Engineer: A tryptophan stands out on one strand of this site. The target is a DUF1801 domain-containing protein from Hymenobacter, with this sequence: MPKSDTLSQQIQQELRQQLQAVGSLSDSCQEIVTEQLTACLPLLLSLQPTRVSGWQDKLYHGAHLIIDFRNDCQLTVAEYCPAKDAAPDAADTRIFIHRRGTLQSYLACHHTKLEAALQRTLPTLAAGLAAMS

The starting design is a 67-residue minibinder: MEEITIYYGDKKVAVYIIREDGKMYALIRVYEKENENDDDDYRLKSQQFAEVKDAEEIFEKVKELLR

Predicted structure:
């Protein structure tokens, strides 16, 4: 479908822009996050996203990728710079699912586990997409 | 999970309090009212996630976000 190729490009471009805008994430972290999200794109696109946007977290130097879906469902992938003394696998990535403005799911992971974390949250997103009203 | 909603001018702030591994976090979402929609239709305009010690720190962060 032509629109899914375009939307895939928009998601990737928005992610790269937000990761770069944070400024303090290492090049390695940015590459890994991009690869992990890209691996999830076929699954995400199958859910028919309607909008992609991004936000730089001014207070904590974080990047938020926000993907909207039908039925007022929303997925956020938030990536933050690790603290200097953080453990090597400390959570630096947060995934939120909202429906109609209400938080439905929260999951924290290390950025190297983003793909697995997204796969674990997708049933909650799918339930929201299937909900009546 | 706890949710606090704050209305300030044309903005709505939703705060979700998340407890994990003995720590407390706040997800702060700022919405702005859309003038072209006639209802209470708010659009998400910013989102921040922060470790917080108590409610006082949450409100200080909300105040900074609303300035």
């Amino acid at each position: 479908m032509p629109k899914s190729d375009t939307l895939s490009q928009q998601i990737q471009q928005e992610l790269r822009q937000q990761l770069q805008a944070v400024g303090s994430l290492s090049d390695s972290c940015q590459e890994i996050v991009t690869e992990q999200l890209t691996a999830c794109l076929p699954l995400l696109l199958s859910l028919q996203p309607t909008r992609v946007s991004g936000w730089q977290d001014k207070l904590y130097h974080g990047a938020h990728l926000i993907i909207d879906f039908r039925n007022d469902c929303q997925l956020t992938v938030a990536e933050y710079c690790p603290a200097k003394d953080a453990a090597p696998d400390a959570a630096d990535t947060r995934i939120f699912i909202h429906r109609r403005g209400t938080l439905q799911s929260y999951l924290a992971c290390h950025h190297t586990k983003l793909e697995a974390a997204l796969q674990r949250t997708l049933p909650t997103l799918a339930a929201g997409l299937a909900a009546m009203s | 999970m706890e949710e606090i909603t704050i209305y300030y001018g044309d903005k709505k702030v939703a705060v979700y309090i998340i407890r994990e591994d003995g720590k407390m976090y706040a997800l702060i979402r700022v919405y702005e009212k859309e003038n072209e929609n006639d209802d209470d239709d708010y659009r998400l305009k910013s989102q921040q996630f922060a470790e917080v010690k108590d409610a006082e720190e949450i409100f200080e962060k909300v105040k900074e976000l609303l300035r």

Analyst: Every structure and outcome here is computed, and none has experimental confirmation.

Engineer: Q48T changes the binder's fourth strand. The starting design has no reliable docking pose, so Gln48's contacts are unknown. Does the substitution reduce predicted affinity?

Analyst: No, it raises it, and this mutant becomes the current lead. Thr48 hydrogen-bonds to target Asp57 and rests against target Leu59. Threonine's preference for strands may help settle this edge.

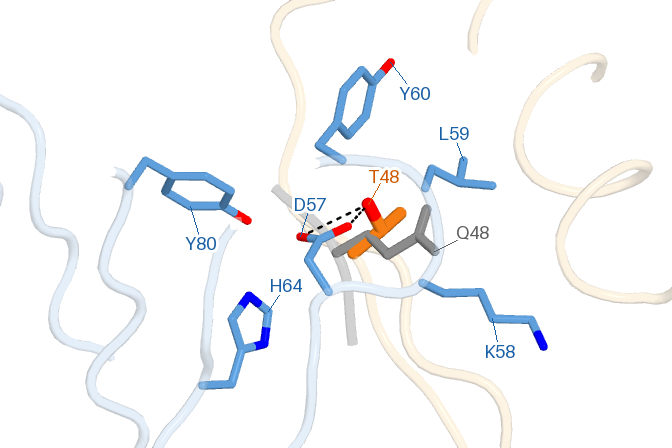
Q48T near target Asp57, Lys58 and Leu59, with the old side chain gray, the new one orange and target residues blue. Each close-up shows one of several predicted models, with close polar atoms joined by dashes; the text counts only contacts that most of the models share.

Engineer: On the same strand, Leu44 lies against the target's tryptophan, Trp55. Characterise the effect of L44Q.

Analyst: Strongly favourable: predicted binding improves greatly, and the substitution is kept. Gln44 only grazes target Trp55 and Ile66. Binder Glu3 gains contacts with target Thr102 and Leu103, while binder Arg29 trades packing against target His98 for a hydrogen bond to Thr76. The benefit may come from this wider adjustment.

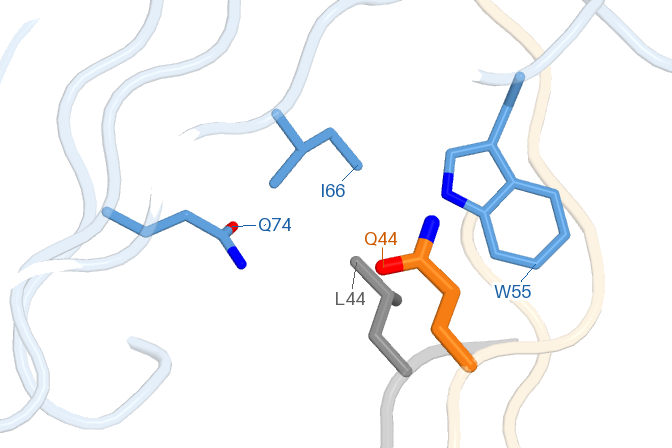
L44Q beside target Trp55, Ile66 and Gln74.

Engineer: Binder Tyr16, on strand two, contacts target His98 and Leu103 and hydrogen-bonds to the Gly101 backbone. Does Y16D lose or gain affinity?

Analyst: Neither, as predicted affinity is about the same, so the current lead stays. Asp16 hydrogen-bonds to target His98 and still touches Leu103. Binder Arg29 takes over the bond to target Gly101 while losing Gln74, which may compensate for the missing ring.

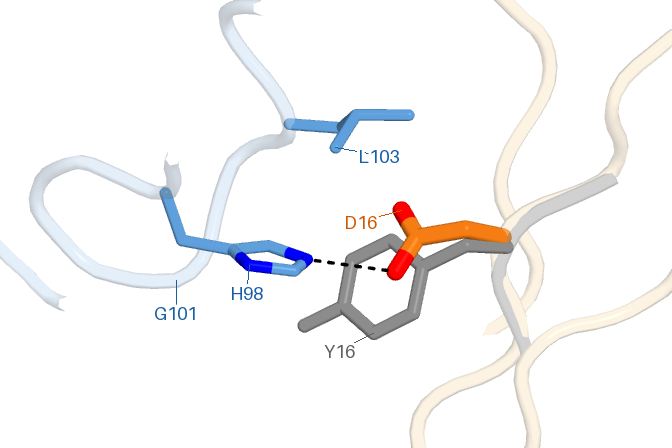
Y16D beside target His98, Gly101 and Leu103.

Engineer: Y16L replaces that same tyrosine, and Q44N shortens the glutamine grazing target Trp55 and Ile66. Does the pair reduce affinity?

Analyst: Yes, predicted affinity falls sharply. Leu16 meets target Phe96 and Leu103, and Asn44 meets target Trp55, but binder Ile18 loses both Phe96 and Leu103. Leucine may displace its neighbour, though neither substitution is isolated.

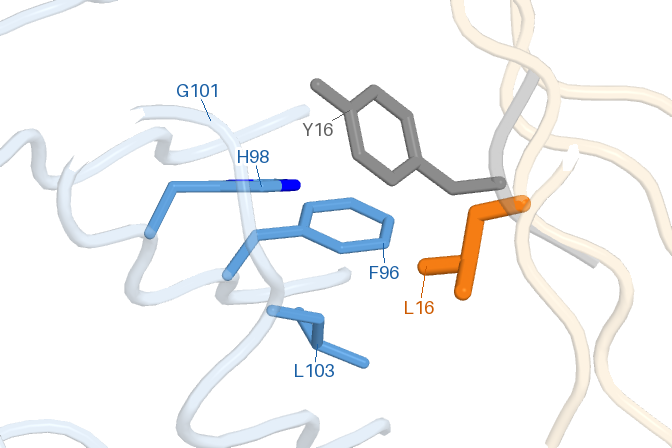
Y16L beside target Phe96, His98 and Leu103.

Engineer: Binder Ala50, on strand four, sits against target Tyr60. What is the effect of A50Y?

Analyst: Very unfavourable: modelled binding suffers badly. Tyr50 reaches target Leu59 as well as Tyr60, but two hydrogen bonds disappear: the backbone pairing of binder Gln47 with target Lys58, and binder Lys61's bond to target Tyr60. The large ring probably wedges this edge apart.

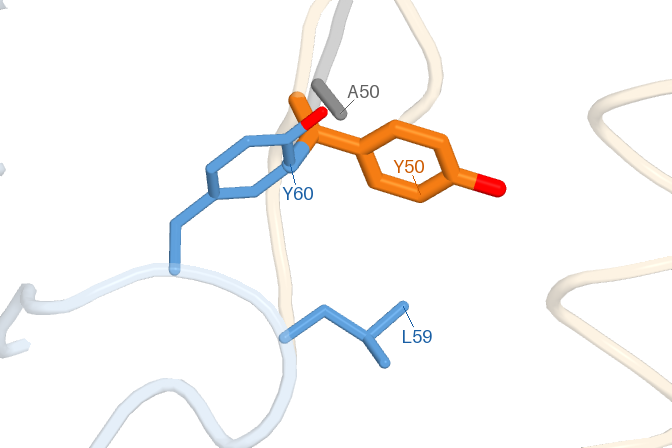
A50Y beside target Leu59 and Tyr60.

Engineer: Binder Lys45, on strand four, brushes target Trp55, and Leu65, in the binder's helix, contacts target Lys58 and Leu59. Does K45V with L65I lose or gain affinity?

Analyst: It loses predicted affinity. Both positions keep their partners, but binder Gln47's backbone pairing goes, as do binder Glu3's contacts. Branching close to the backbone may shift the fit, though either substitution could be responsible.

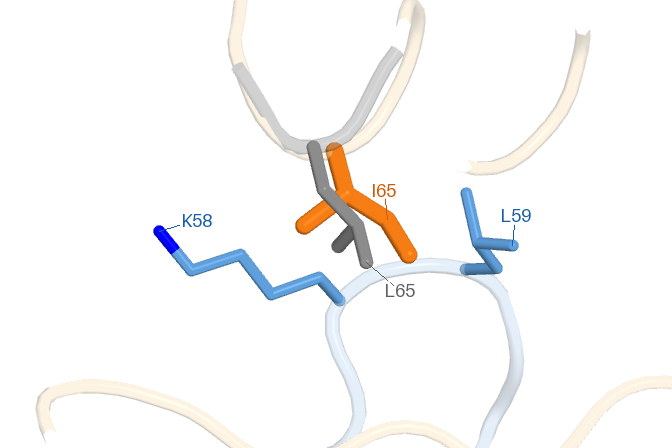
L65I beside target Lys58 and Leu59.

Engineer: L65T replaces that same leucine, while T48S trims the threonine touching target Asp57 and Leu59. Do they reduce affinity?

Analyst: No, predicted affinity is roughly unchanged, and the current lead stays. Ser48 hydrogen-bonds to the backbone of target Lys58, Thr65's backbone also bonds to that lysine, and both touch target Leu59. Small hydroxyl-bearing residues seem adequate here together.

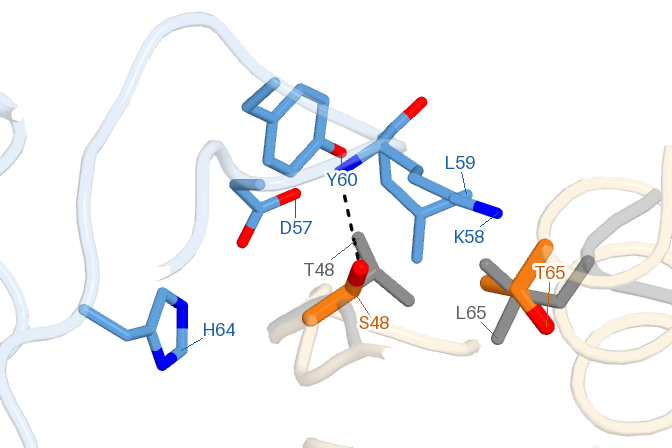
T48S and L65T beside target Asp57, Lys58 and Leu59.

Engineer: Binder Tyr25, on strand three, makes only glancing contact with target Arg94. Characterise Y25I.

Analyst: Unfavourable: predicted binding suffers greatly, and the binder can no longer be placed reliably. So faint a contact doesn't explain this. The ring might support the binder's own fold.

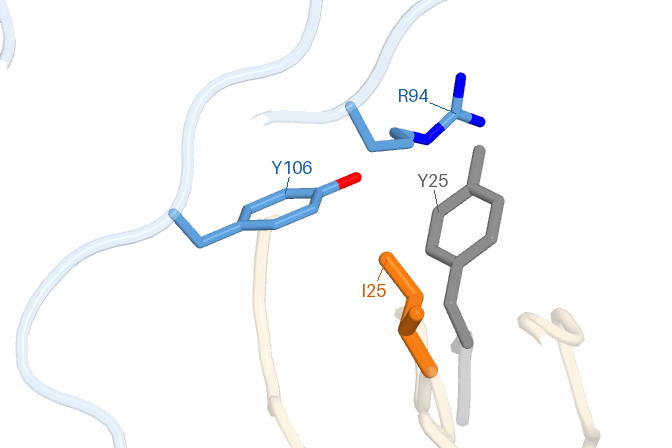
Y25I beside target Arg94 and Tyr106.

Engineer: Binder Arg29, also on strand three, hydrogen-bonds to target Gln74 and Thr76. R29Q comes with Y16I, which removes the ring beside target His98, Gly101 and Leu103. Is affinity lost or gained?

Analyst: The predicted loss is large, with no dependable pose. Disturbing two neighbouring hydrogen-bonding side chains may leave neither able to compensate, but their effects can't be separated.

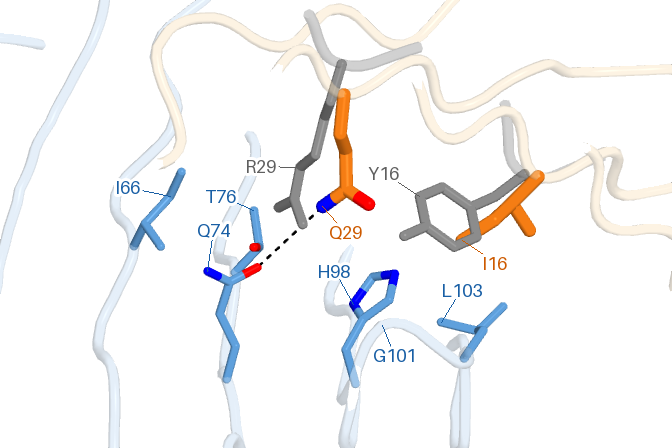
Y16I and R29Q beside target Gln74, Thr76, His98 and Leu103.

Engineer: Binder Phe49, on strand four, nestles among target Tyr80, Arg94, Phe96 and Tyr106, and its backbone bonds to Asp57. Does F49A reduce affinity?

Analyst: Yes, predicted affinity drops steeply, and the docking becomes uncertain. A methyl group presumably cannot fill this largely aromatic pocket.

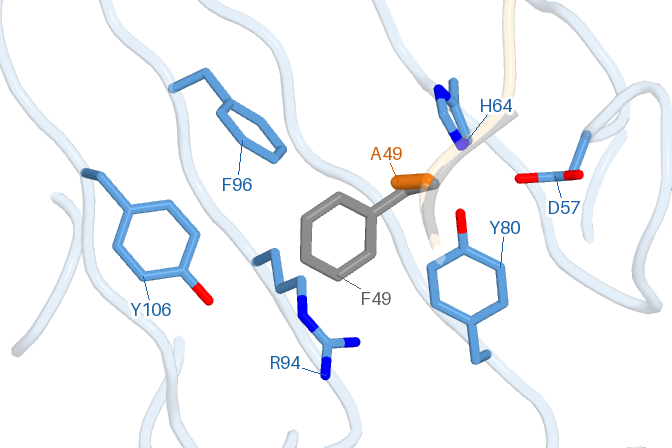
F49A among target Tyr80, Arg94, Phe96 and Tyr106.

Engineer: Binder Ile18, on strand two, lies against target Phe96, Leu103 and Tyr106. How does I18Q affect binding?

Analyst: Very unfavourably: computed binding is much weaker, and no convincing pose emerges. A polar amide is probably a poor cover for this hydrophobic patch.

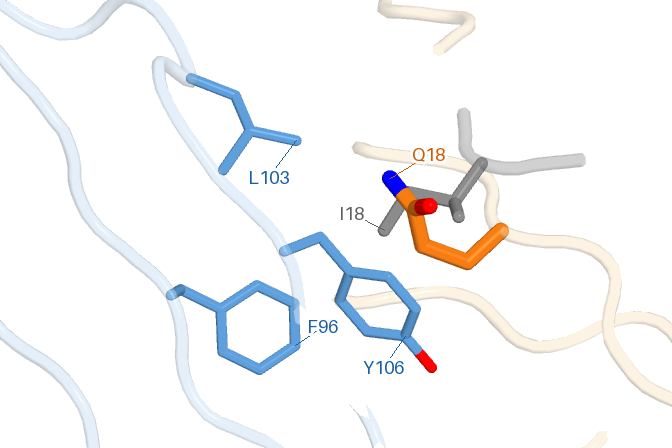
I18Q beside target Phe96, Leu103 and Tyr106.

Engineer: Binder Glu3, on strand one, touches target Thr102 and hydrogen-bonds to the Leu103 backbone. Does E3K lose or gain affinity?

Analyst: It loses predicted affinity. Lys3 bonds to the backbone of target Gly101 instead. Lysine's side chain cannot accept a hydrogen bond as glutamate's does, and its positive charge may suit this spot less well.

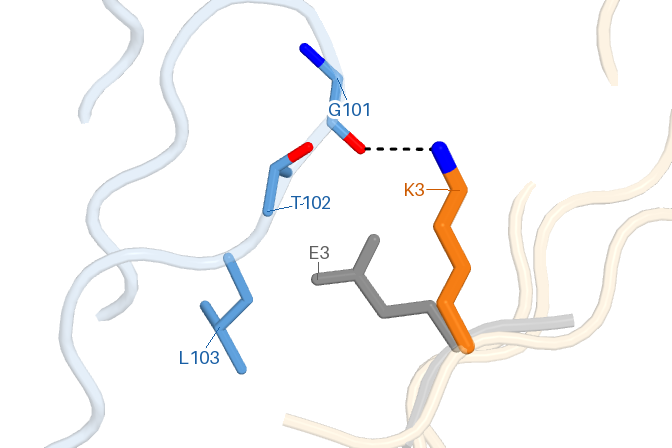
E3K beside target Gly101, Thr102 and Leu103.

Engineer: Met1, in the binder's terminal loop, rests on target Leu103. Does M1W reduce affinity?

Analyst: Yes, the predicted reduction is large. Trp1 spreads across target Leu103 through Tyr106, but binder Glu3 loses its contacts and binder Ile18 loses target Phe96. Accommodating the bulky ring seems to cost more valuable packing.

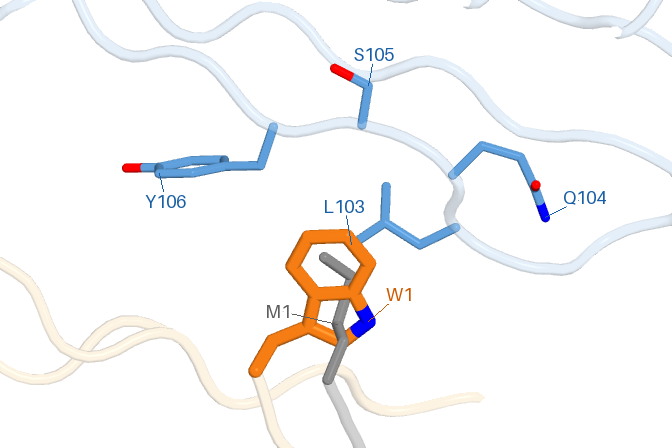
M1W beside target Leu103, Gln104, Ser105 and Tyr106.

Engineer: E3Q neutralises the glutamate contacting target Thr102 and Leu103, and K45I replaces the lysine brushing target Trp55. Characterise the pair.

Analyst: Favourable: predicted binding improves, and this mutant becomes the current lead. Gln3 bonds to the backbone of target Gly101, while Ile45 still only skims Trp55. Lys3 makes that bond too and fares worse, so contacts don't explain the gain. A neutral residue at 3 or a strand-favouring one at 45 could help, but neither is isolated.

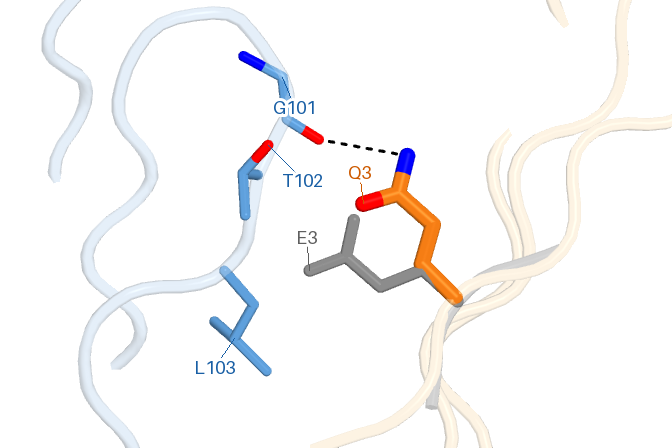
E3Q beside target Gly101, Thr102 and Leu103.

Engineer: Glu64, in the binder's helix, touches target Leu59. Does E64F lose or gain affinity against the current lead?

Analyst: It loses predicted affinity. Phe64 keeps contact with target Leu59, but binder Leu65 loses it, suggesting that the ring crowds out its neighbour.

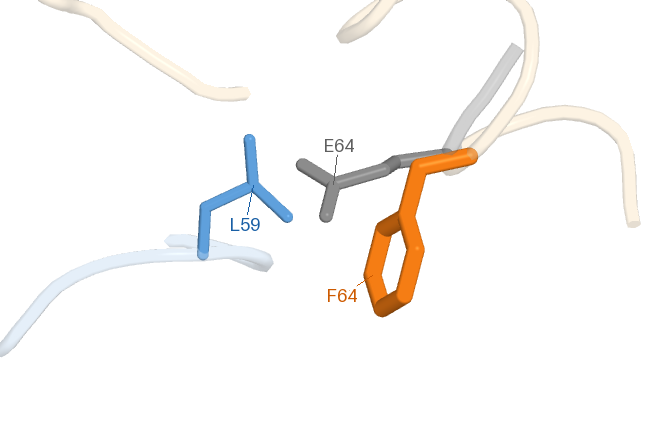
E64F beside target Leu59.

Engineer: F49L puts leucine where the binder's ring meets target Tyr80, Arg94, Phe96 and Tyr106. Does it reduce affinity?

Analyst: Yes, predicted affinity is far lower. Leu49 makes backbone hydrogen bonds to target Asp57 and Tyr80 and keeps most of the packing, but misses Tyr106. Binder Gln47's backbone pairing also goes. As alanine fares badly too, the pocket appears to need a large, flat side chain.

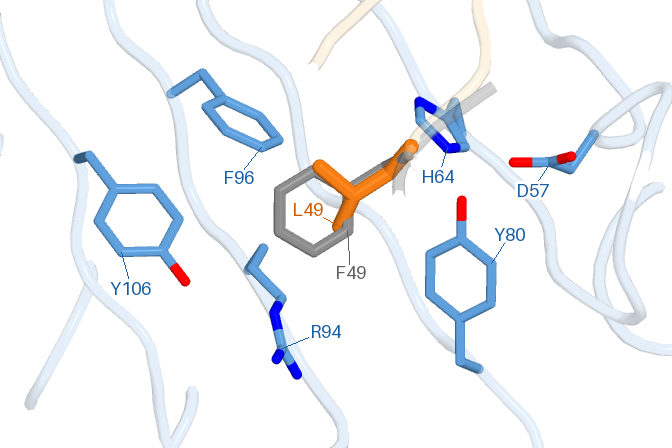
F49L among target Tyr80, Arg94, Phe96 and Tyr106.

Engineer: Which design is best overall?

Analyst: The mutant carrying E3Q, L44Q, K45I and Q48T, which has a confidently modelled interface and is predicted to bind far better than the start: MEQITIYYGDKKVAVYIIREDGKMYALIRVYEKENENDDDDYRQISQTFAEVKDAEEIFEKVKELLR

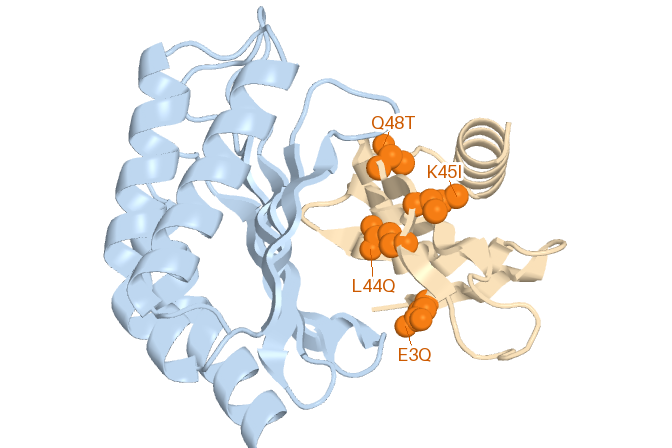
The final complex, with the target pale blue, the binder pale orange and side chains that differ from the start as orange spheres.

Engineer: What does this target want from a binder?

Analyst: The predictions favour a hydrophobic centre, with binder Phe49 in the aromatic pocket and binder Ile18 over target Phe96, Leu103 and Tyr106. Alongside, they favour a close fit to the target's loop from Asp57 to Tyr60, using the binder's Gln47 backbone, a small hydroxyl-bearing residue at 48 and compact Ala50.

Around that centre, they prefer glutamine to leucine at binder position 44, and Gln3 together with Ile45. Binder Tyr16 and Arg29 supply hydrogen bonds, with aspartate tolerated at 16, and Tyr25 is worth keeping despite its faint contact. The predictions argue against shrinking Phe49, making position 18 polar, putting lysine at 3, or adding bulky rings at 1, 50 or 64, where they cost contacts elsewhere.